# Designing a nanobody against a dioxygenase ferredoxin subunit

The target is the ferredoxin subunit of 3-phenylpropionate/cinnamic acid dioxygenase from Planctomycetota.

Target sequence: MEGYELVAKESEFEQDGRKEVIVDDVPVLLIKQDGKYYAIEDVCSHDGQPLTDGPIENCQITCPRHGAKFDLATGAALCMPATEGIPTYDIKIEAGEIWLCEN

Starting nanobody, numbered sequentially along the chain: QVQLQESGGGLVQAGGSLRLSCAASGTIVSIVTMGWYRQAPGKEREFVAAIRRRGRTDYADSVKGRFTISRDNAKNTVYLQMNSLKPEDTAVYYCAVSYTGRLDERYVKYWGQGTQVTVSS

Modelled complex:
Amino acid sequence: MEGYELVAKESEFEQDGRKEVIVDDVPVLLIKQDGKYYAIEDVCSHDGQPLTDGPIENCQITCPRHGAKFDLATGAALCMPATEGIPTYDIKIEAGEIWLCEN
Amino acid sequence: QVQLQESGGGLVQAGGSLRLSCAASGTIVSIVTMGWYRQAPGKEREFVAAIRRRGRTDYADSVKGRFTISRDNAKNTVYLQMNSLKPEDTAVYYCAVSYTGRLDERYVKYWGQGTQVTVSS
């Protein structure tokens, strides 16, 4: 699959959850919520630290250190202290495999 | 707060070399993405080179094979070695910090003040 990198199998996500993966040397958080997949760079744009364990509610992830919130679908910053969004990834699923590409 | 101080710019003849330096304070160069961007008069600022946390380097096609980005973690400094310089390399060169792995300048968190590089024909 051109431009895409294999990162996981769907069988790893029988239930909602998250997985840390690496795409082109960049840490990415792969998330399944309500049956839908999202992929965001695993970084808070405010302090540069991981979002890995941040609470997820309503298709949003919250940085546990300072409360910055990001939309899972768009990466948009939704509240202070973050003023910039975070990168997201395009997702393709083929033959039970999950593939990511920079968008 | 993060501060970036560029040095090493100047006037050089085509075919010559320069080395730019970027001394960082308020961050550690090995735990962020460090980059160089440039802006020529009347043009949009463009990506030149980056070095990521784990040491991966990336270059704009126009500079591949001529420019090398490196870092010295002990001095908390990033370098841009520019060889085989051309008049079209004339620009203000900016050091940049990003927390993300993306090289688009919209993800740059902190900018230096810039250093002028002028390549005479």

All structures and changes in binding here are computed, and none has been checked by experiment.

## Step 1: T100L

What does T100L, in the binder's CDR3 loop, do to the starting design, our baseline?

Result: Predicted binding is greatly reduced. Thr100 rests against target Pro87, whereas the leucine variant has no reliable pose. The larger side chain may not fit.

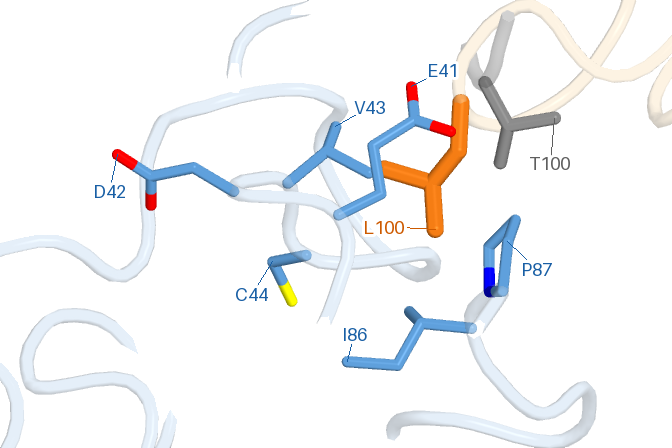
T100L overlaid on the baseline pose near target Glu41, Val43 and Pro87, with the old side chain gray, the new orange and target residues blue. Only one of the repeated predictions is pictured each time, with dashes for its possible hydrogen bonds; the text follows the consensus of the predictions, so the two can differ.

## Step 2: Y107Q

How does Y107Q, trading a CDR3 ring for an amide, fare?

Result: It underperforms in silico. Tyr107 also lies against target Pro87, and with glutamine the binder's placement becomes uncertain. Aromatic rings often stack well on proline, which glutamine probably cannot imitate.

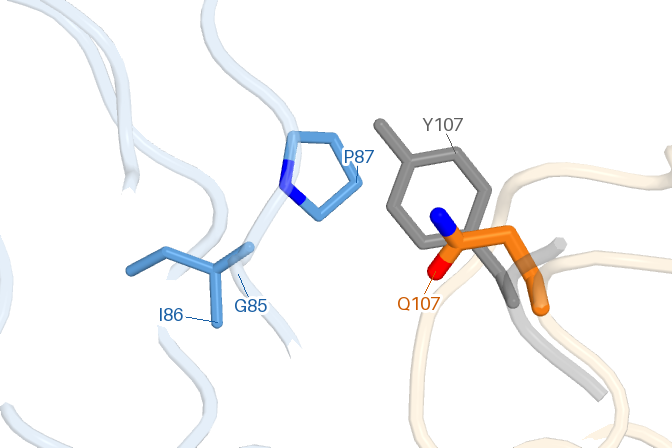
Y107Q beside target Gly85, Ile86 and Pro87.

## Step 3: R56E

What happens when R56E reverses a charge in CDR2?

Result: The mutation is expected to hurt badly. Arg56 forms a salt bridge with target Asp24, hydrogen-bonds to its backbone and touches target Asp25. Glutamate yields no convincing complex, plausibly because those acids repel it.

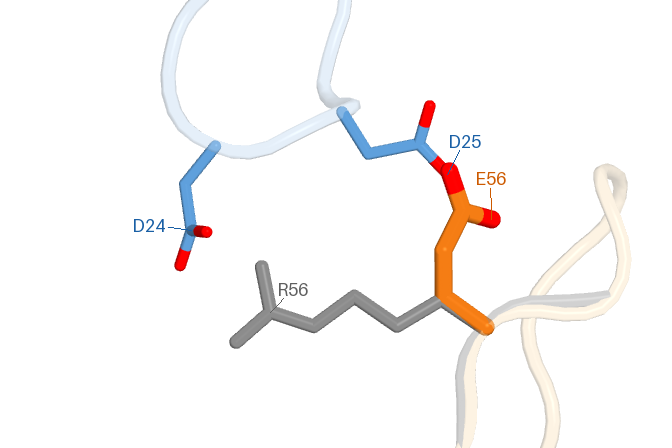
R56E overlaid on the baseline pose near target Asp24 and Asp25.

## Step 4: T100N

What about T100N, which keeps this position polar?

Result: The variant is predicted to bind far more weakly. Threonine's contact with target Pro87 gives way to an uncertain pose, suggesting that polarity alone is not enough.

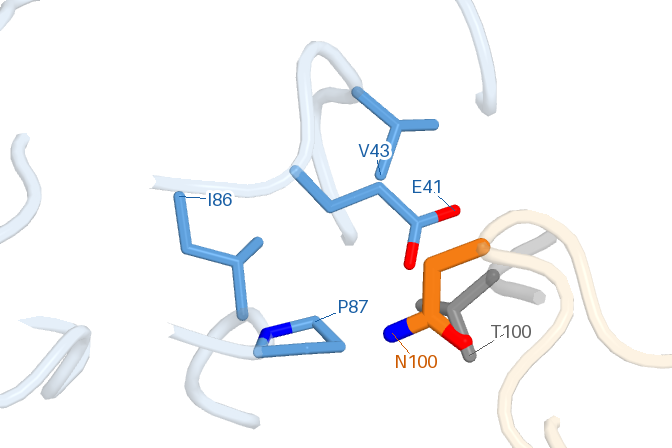
T100N overlaid on the baseline pose near target Glu41, Val43 and Pro87.

## Step 5: T100M

Does the flexible side chain of T100M suit this site?

Result: It underperforms severely in silico. Where threonine sits against target Pro87, methionine leaves no dependable pose. Leucine, asparagine and methionine are all larger than threonine, so limited room is a likely explanation.

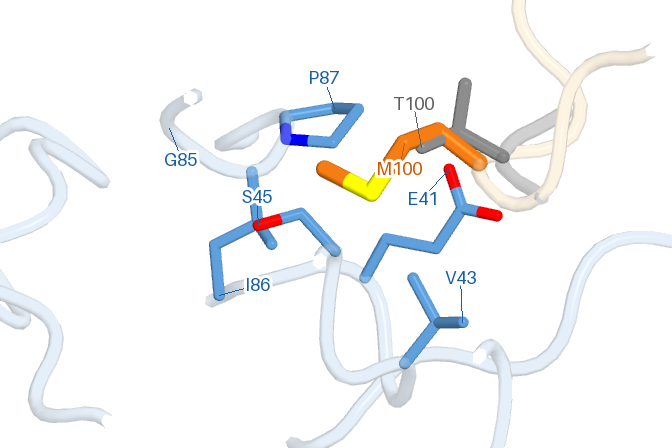
T100M overlaid on the baseline pose near target Val43, Ser45 and Pro87.

## Step 6: Y99L

Next door, how does Y99L change things?

Result: Predicted binding drops sharply. Tyr99 lies across target His46, Asp47 and Gly48, while the leucine variant cannot be placed with confidence. Covering this loop may take a broad, flat ring.

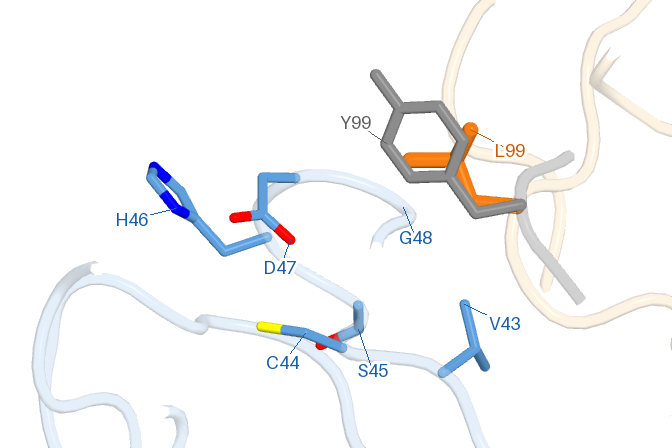
Y99L overlaid on the baseline pose near target His46, Asp47 and Gly48.

## Step 7: G101S

What follows when G101S adds a small side chain to CDR3?

Result: Predicted binding is greatly improved, and this becomes the baseline. Ser101 keeps glycine's backbone hydrogen bond to target Glu41, adds a side-chain bond to the same residue and nestles against target Val26. A hydroxyl is a good partner for a carboxylate, which likely contributes.

Elsewhere, binder Thr100 gains contact with target Val43 and Ile86. Binder Arg52 exchanges its bond to the backbone of target Asp24 for a salt bridge with target Glu102.

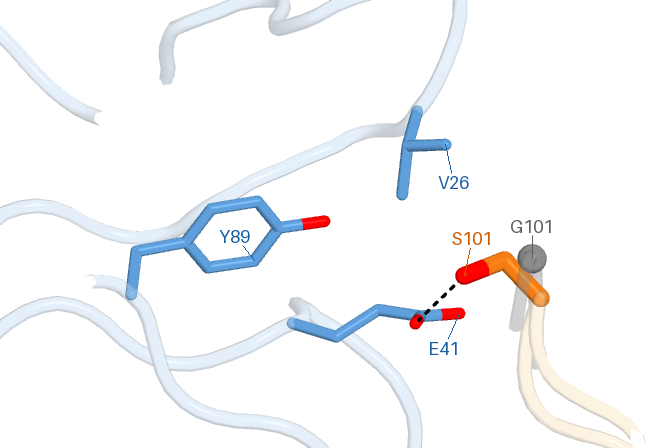
G101S beside target Val26, Glu41 and Tyr89.

## Step 8: R56H

How does histidine compare with arginine in R56H?

Result: Much weaker binding is predicted. Arg56 pairs with target Asp24, but His56 holds no lasting contact, and binder Arg52 loses its bridge to target Glu102. Shorter and mostly neutral, histidine seems poorly suited to this acidic patch.

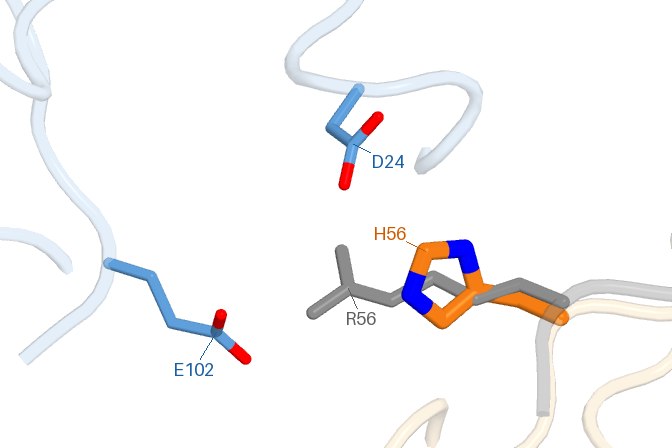
R56H with target Asp24 and Glu102.

## Step 9: V29S

What does V29S, a polar swap in CDR1, do?

Result: It outperforms the baseline in silico and is carried forward with G101S. Neither valine nor serine steadily touches the target, so the effect is presumably indirect, perhaps through loop shape.

Binder Ser30 and Lys109 gain hydrogen bonds to the target backbone at Asp47 and Ser45, respectively, and binder Arg52 adds a salt bridge to target Asp24. Meanwhile, binder Arg54 lets go of target Asp25, and binder Thr100 of target Ile86.

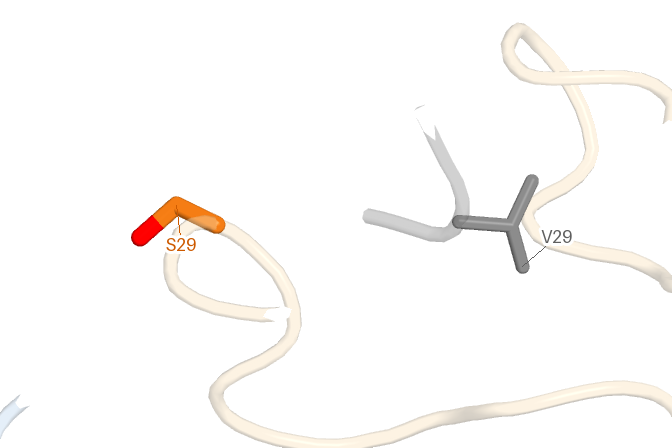
V29S, with the previous binder overlaid on the new pose.

## Step 10: R106P

How does CDR3 respond to R106P?

Result: Predicted binding is strongly reduced. Arg106 only grazes target Glu84 and Gly85, and proline still brushes Glu84, so the contacts explain little. Proline may restrict the loop's backbone unfavorably.

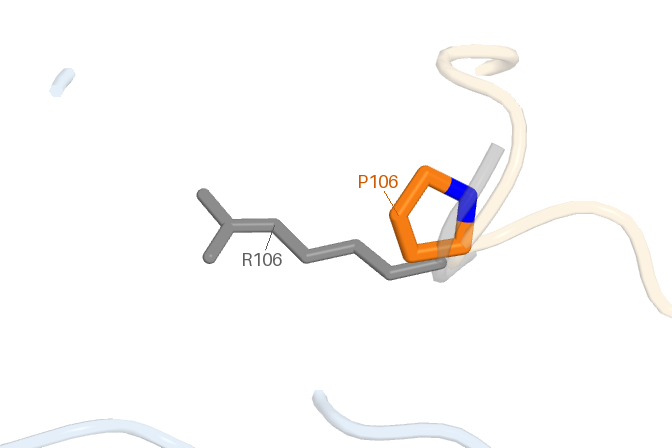
Close-up of R106P in the binder.

## Step 11: T100A

What if T100A shrinks the side chain?

Result: Predicted binding is essentially unchanged, and the baseline keeps threonine. Alanine still meets target Pro87 but loses target Val43. Binder Ser30 gains contacts with target Gly48 and Gln49, and binder Tyr99 with target Ser45. Small size appears to matter more than threonine's hydroxyl.

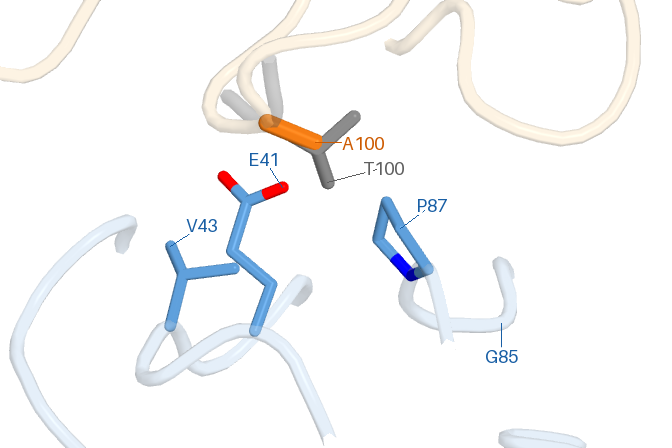
T100A beside target Glu41, Val43 and Pro87.

## Step 12: R56Y

Is an aromatic ring, through R56Y, a gain or a loss?

Result: A large loss in binding is expected. Arg56 lies against target Asp24 and pairs with its charge, whereas tyrosine finds no stable partner. Binder Arg52 also loses its bridge to that aspartate. Positive charge again seems important.

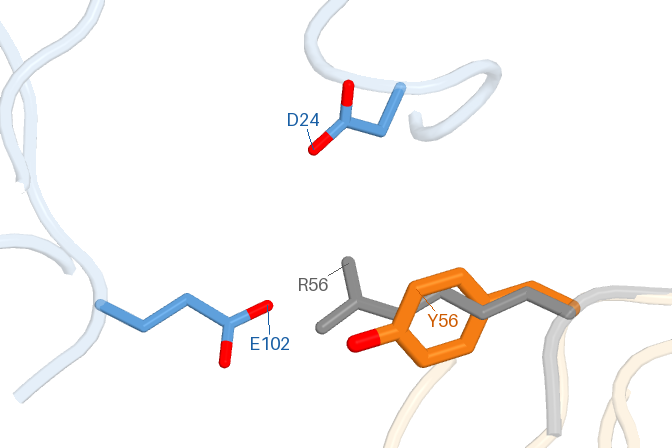
R56Y with target Asp24 and Glu102.

## Step 13: K109D

What comes of K109D, a charge reversal in CDR3?

Result: Modelled binding falls steeply. Lys109 hydrogen-bonds to the backbone of target Ser45, leans on target His46 and Glu84, and forms a salt bridge with the latter. Aspartate gives no trustworthy pose, possibly because that glutamate repels it.

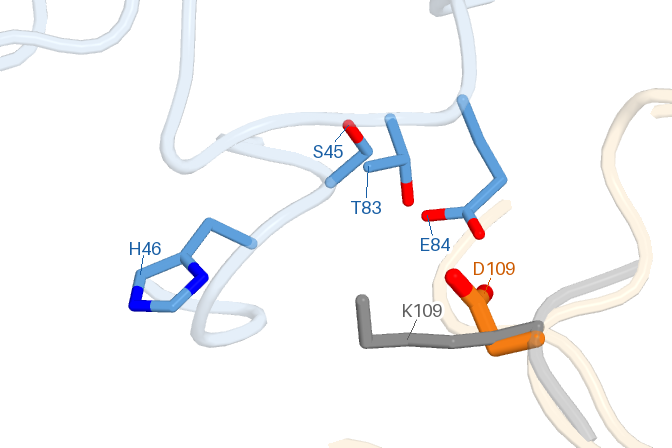
K109D overlaid on the baseline pose near target Ser45, His46 and Glu84.

## Step 14: K109A

And the small, neutral side chain of K109A?

Result: It too underperforms heavily in silico. Alanine keeps none of lysine's contacts, and binder Arg102 loses its bond to the backbone of target Asn103. Avoiding repulsion is apparently insufficient without lysine's own interactions.

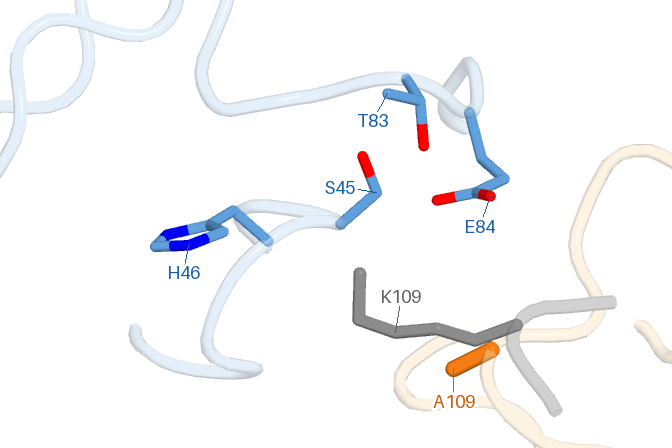
K109A with target Ser45, His46 and Glu84.

## Step 15: Y107R

Does adding a positive charge with Y107R help or hurt?

Result: It is expected to hurt. Tyr107 now spans target Gly85, Ile86 and Pro87. Arginine keeps only the proline packing, although it hydrogen-bonds to the backbone of target Ile86 and binder Arg102 gains a bond to target Asn103. The ring's broad coverage seems worth more.

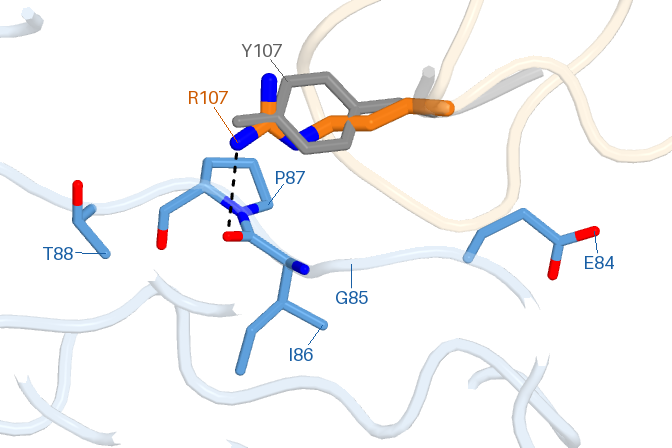
Y107R beside target Gly85, Ile86 and Pro87.

## Step 16: K109R

What happens with K109R, which preserves the charge?

Result: The variant is predicted to bind more weakly. Arginine retains the bridge to target Glu84 and the bond to target Ser45, and adds a bond to the backbone of target His46. However, lysine's packing against His46 and Glu84 is gone, suggesting that shape counts alongside charge.

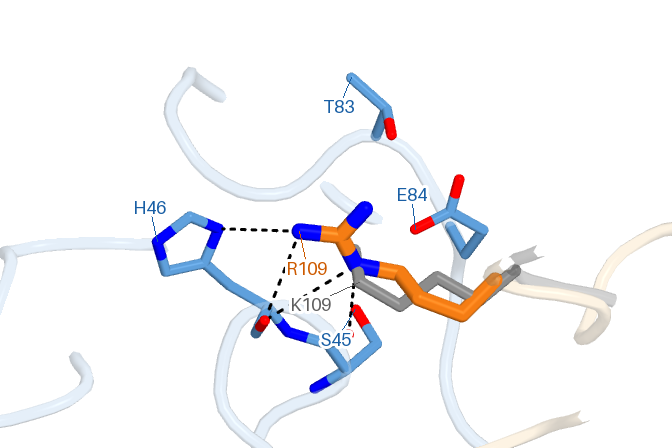
K109R beside target Ser45, His46 and Glu84.

## Step 17: R102N

How does the shorter, uncharged side chain of R102N fare?

Result: Predicted binding is much reduced. Arg102 lies along target Pro87 and hydrogen-bonds to the backbone of target Asn103. With asparagine the pose is unreliable, perhaps because it cannot span that distance.

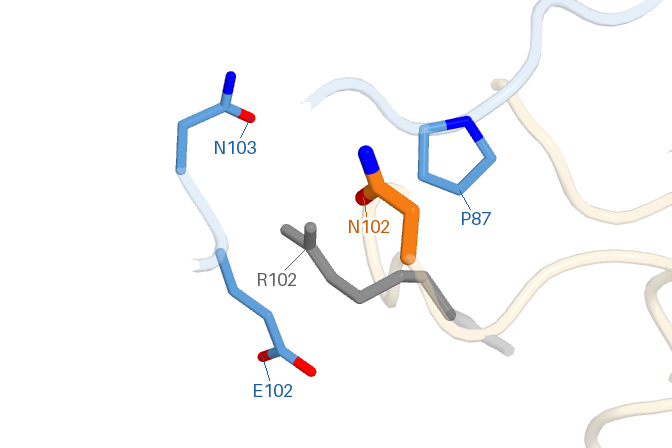
R102N overlaid on the baseline pose near target Pro87, Glu102 and Asn103.

## Step 18: S30W

What does the large ring of S30W bring to CDR1?

Result: This variant underperforms the baseline in silico. Serine's hydrogen bond to the backbone of target Asp47 is replaced by packing against target Gly48 and Gln49, while binder Lys109 loses its packing against target Glu84. The added surface apparently does not repay these losses.

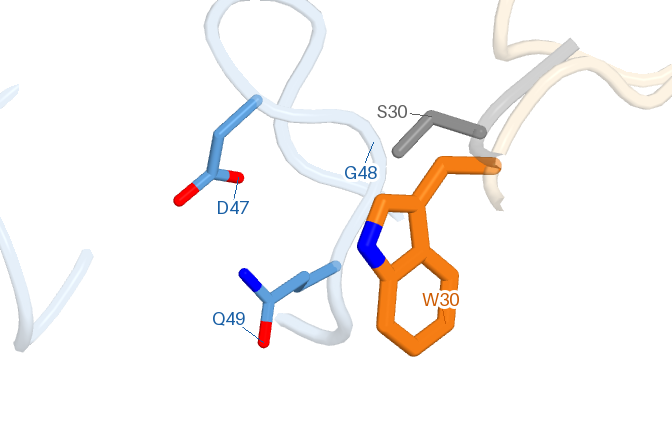
S30W beside target Asp47, Gly48 and Gln49.

## What this target wants from a binder

The best design is V29S/G101S, which has a confidently modelled interface and is predicted to bind far more tightly than the start.

Final sequence: QVQLQESGGGLVQAGGSLRLSCAASGTISSIVTMGWYRQAPGKEREFVAAIRRRGRTDYADSVKGRFTISRDNAKNTVYLQMNSLKPEDTAVYYCAVSYTSRLDERYVKYWGQGTQVTVSS

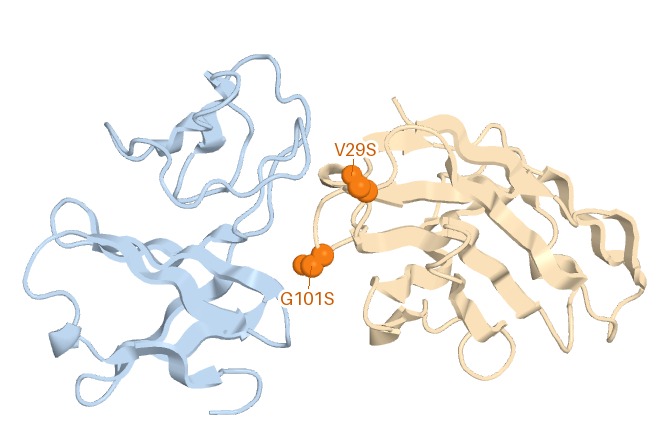
The final complex, with the target pale blue, the binder pale orange and the V29S/G101S side chains as orange spheres.

The predictions favor positive side chains facing the target's acids: binder Arg52 and Arg56 at target Asp24, Arg52 also at target Glu102, and binder Lys109 at target Glu84, where even arginine falls short.

In the binder's CDR3, they favor tyrosine at 99 and 107, covering the target loops around His46 and Pro87, and a long arginine at 102. Position 100 does best small, as threonine or alanine, and serine at 101 supplies a hydroxyl for target Glu41. In CDR1, serine is preferred at 30, where it bonds to the target backbone, and at 29, where it probably acts indirectly.

The predictions argue against enlarging binder positions 30 or 100, placing proline at 106, removing the rings at 99 or 107, and giving up the basic residues at 56, 102 or 109. They favor keeping close packing, even when a replacement offers extra hydrogen bonds.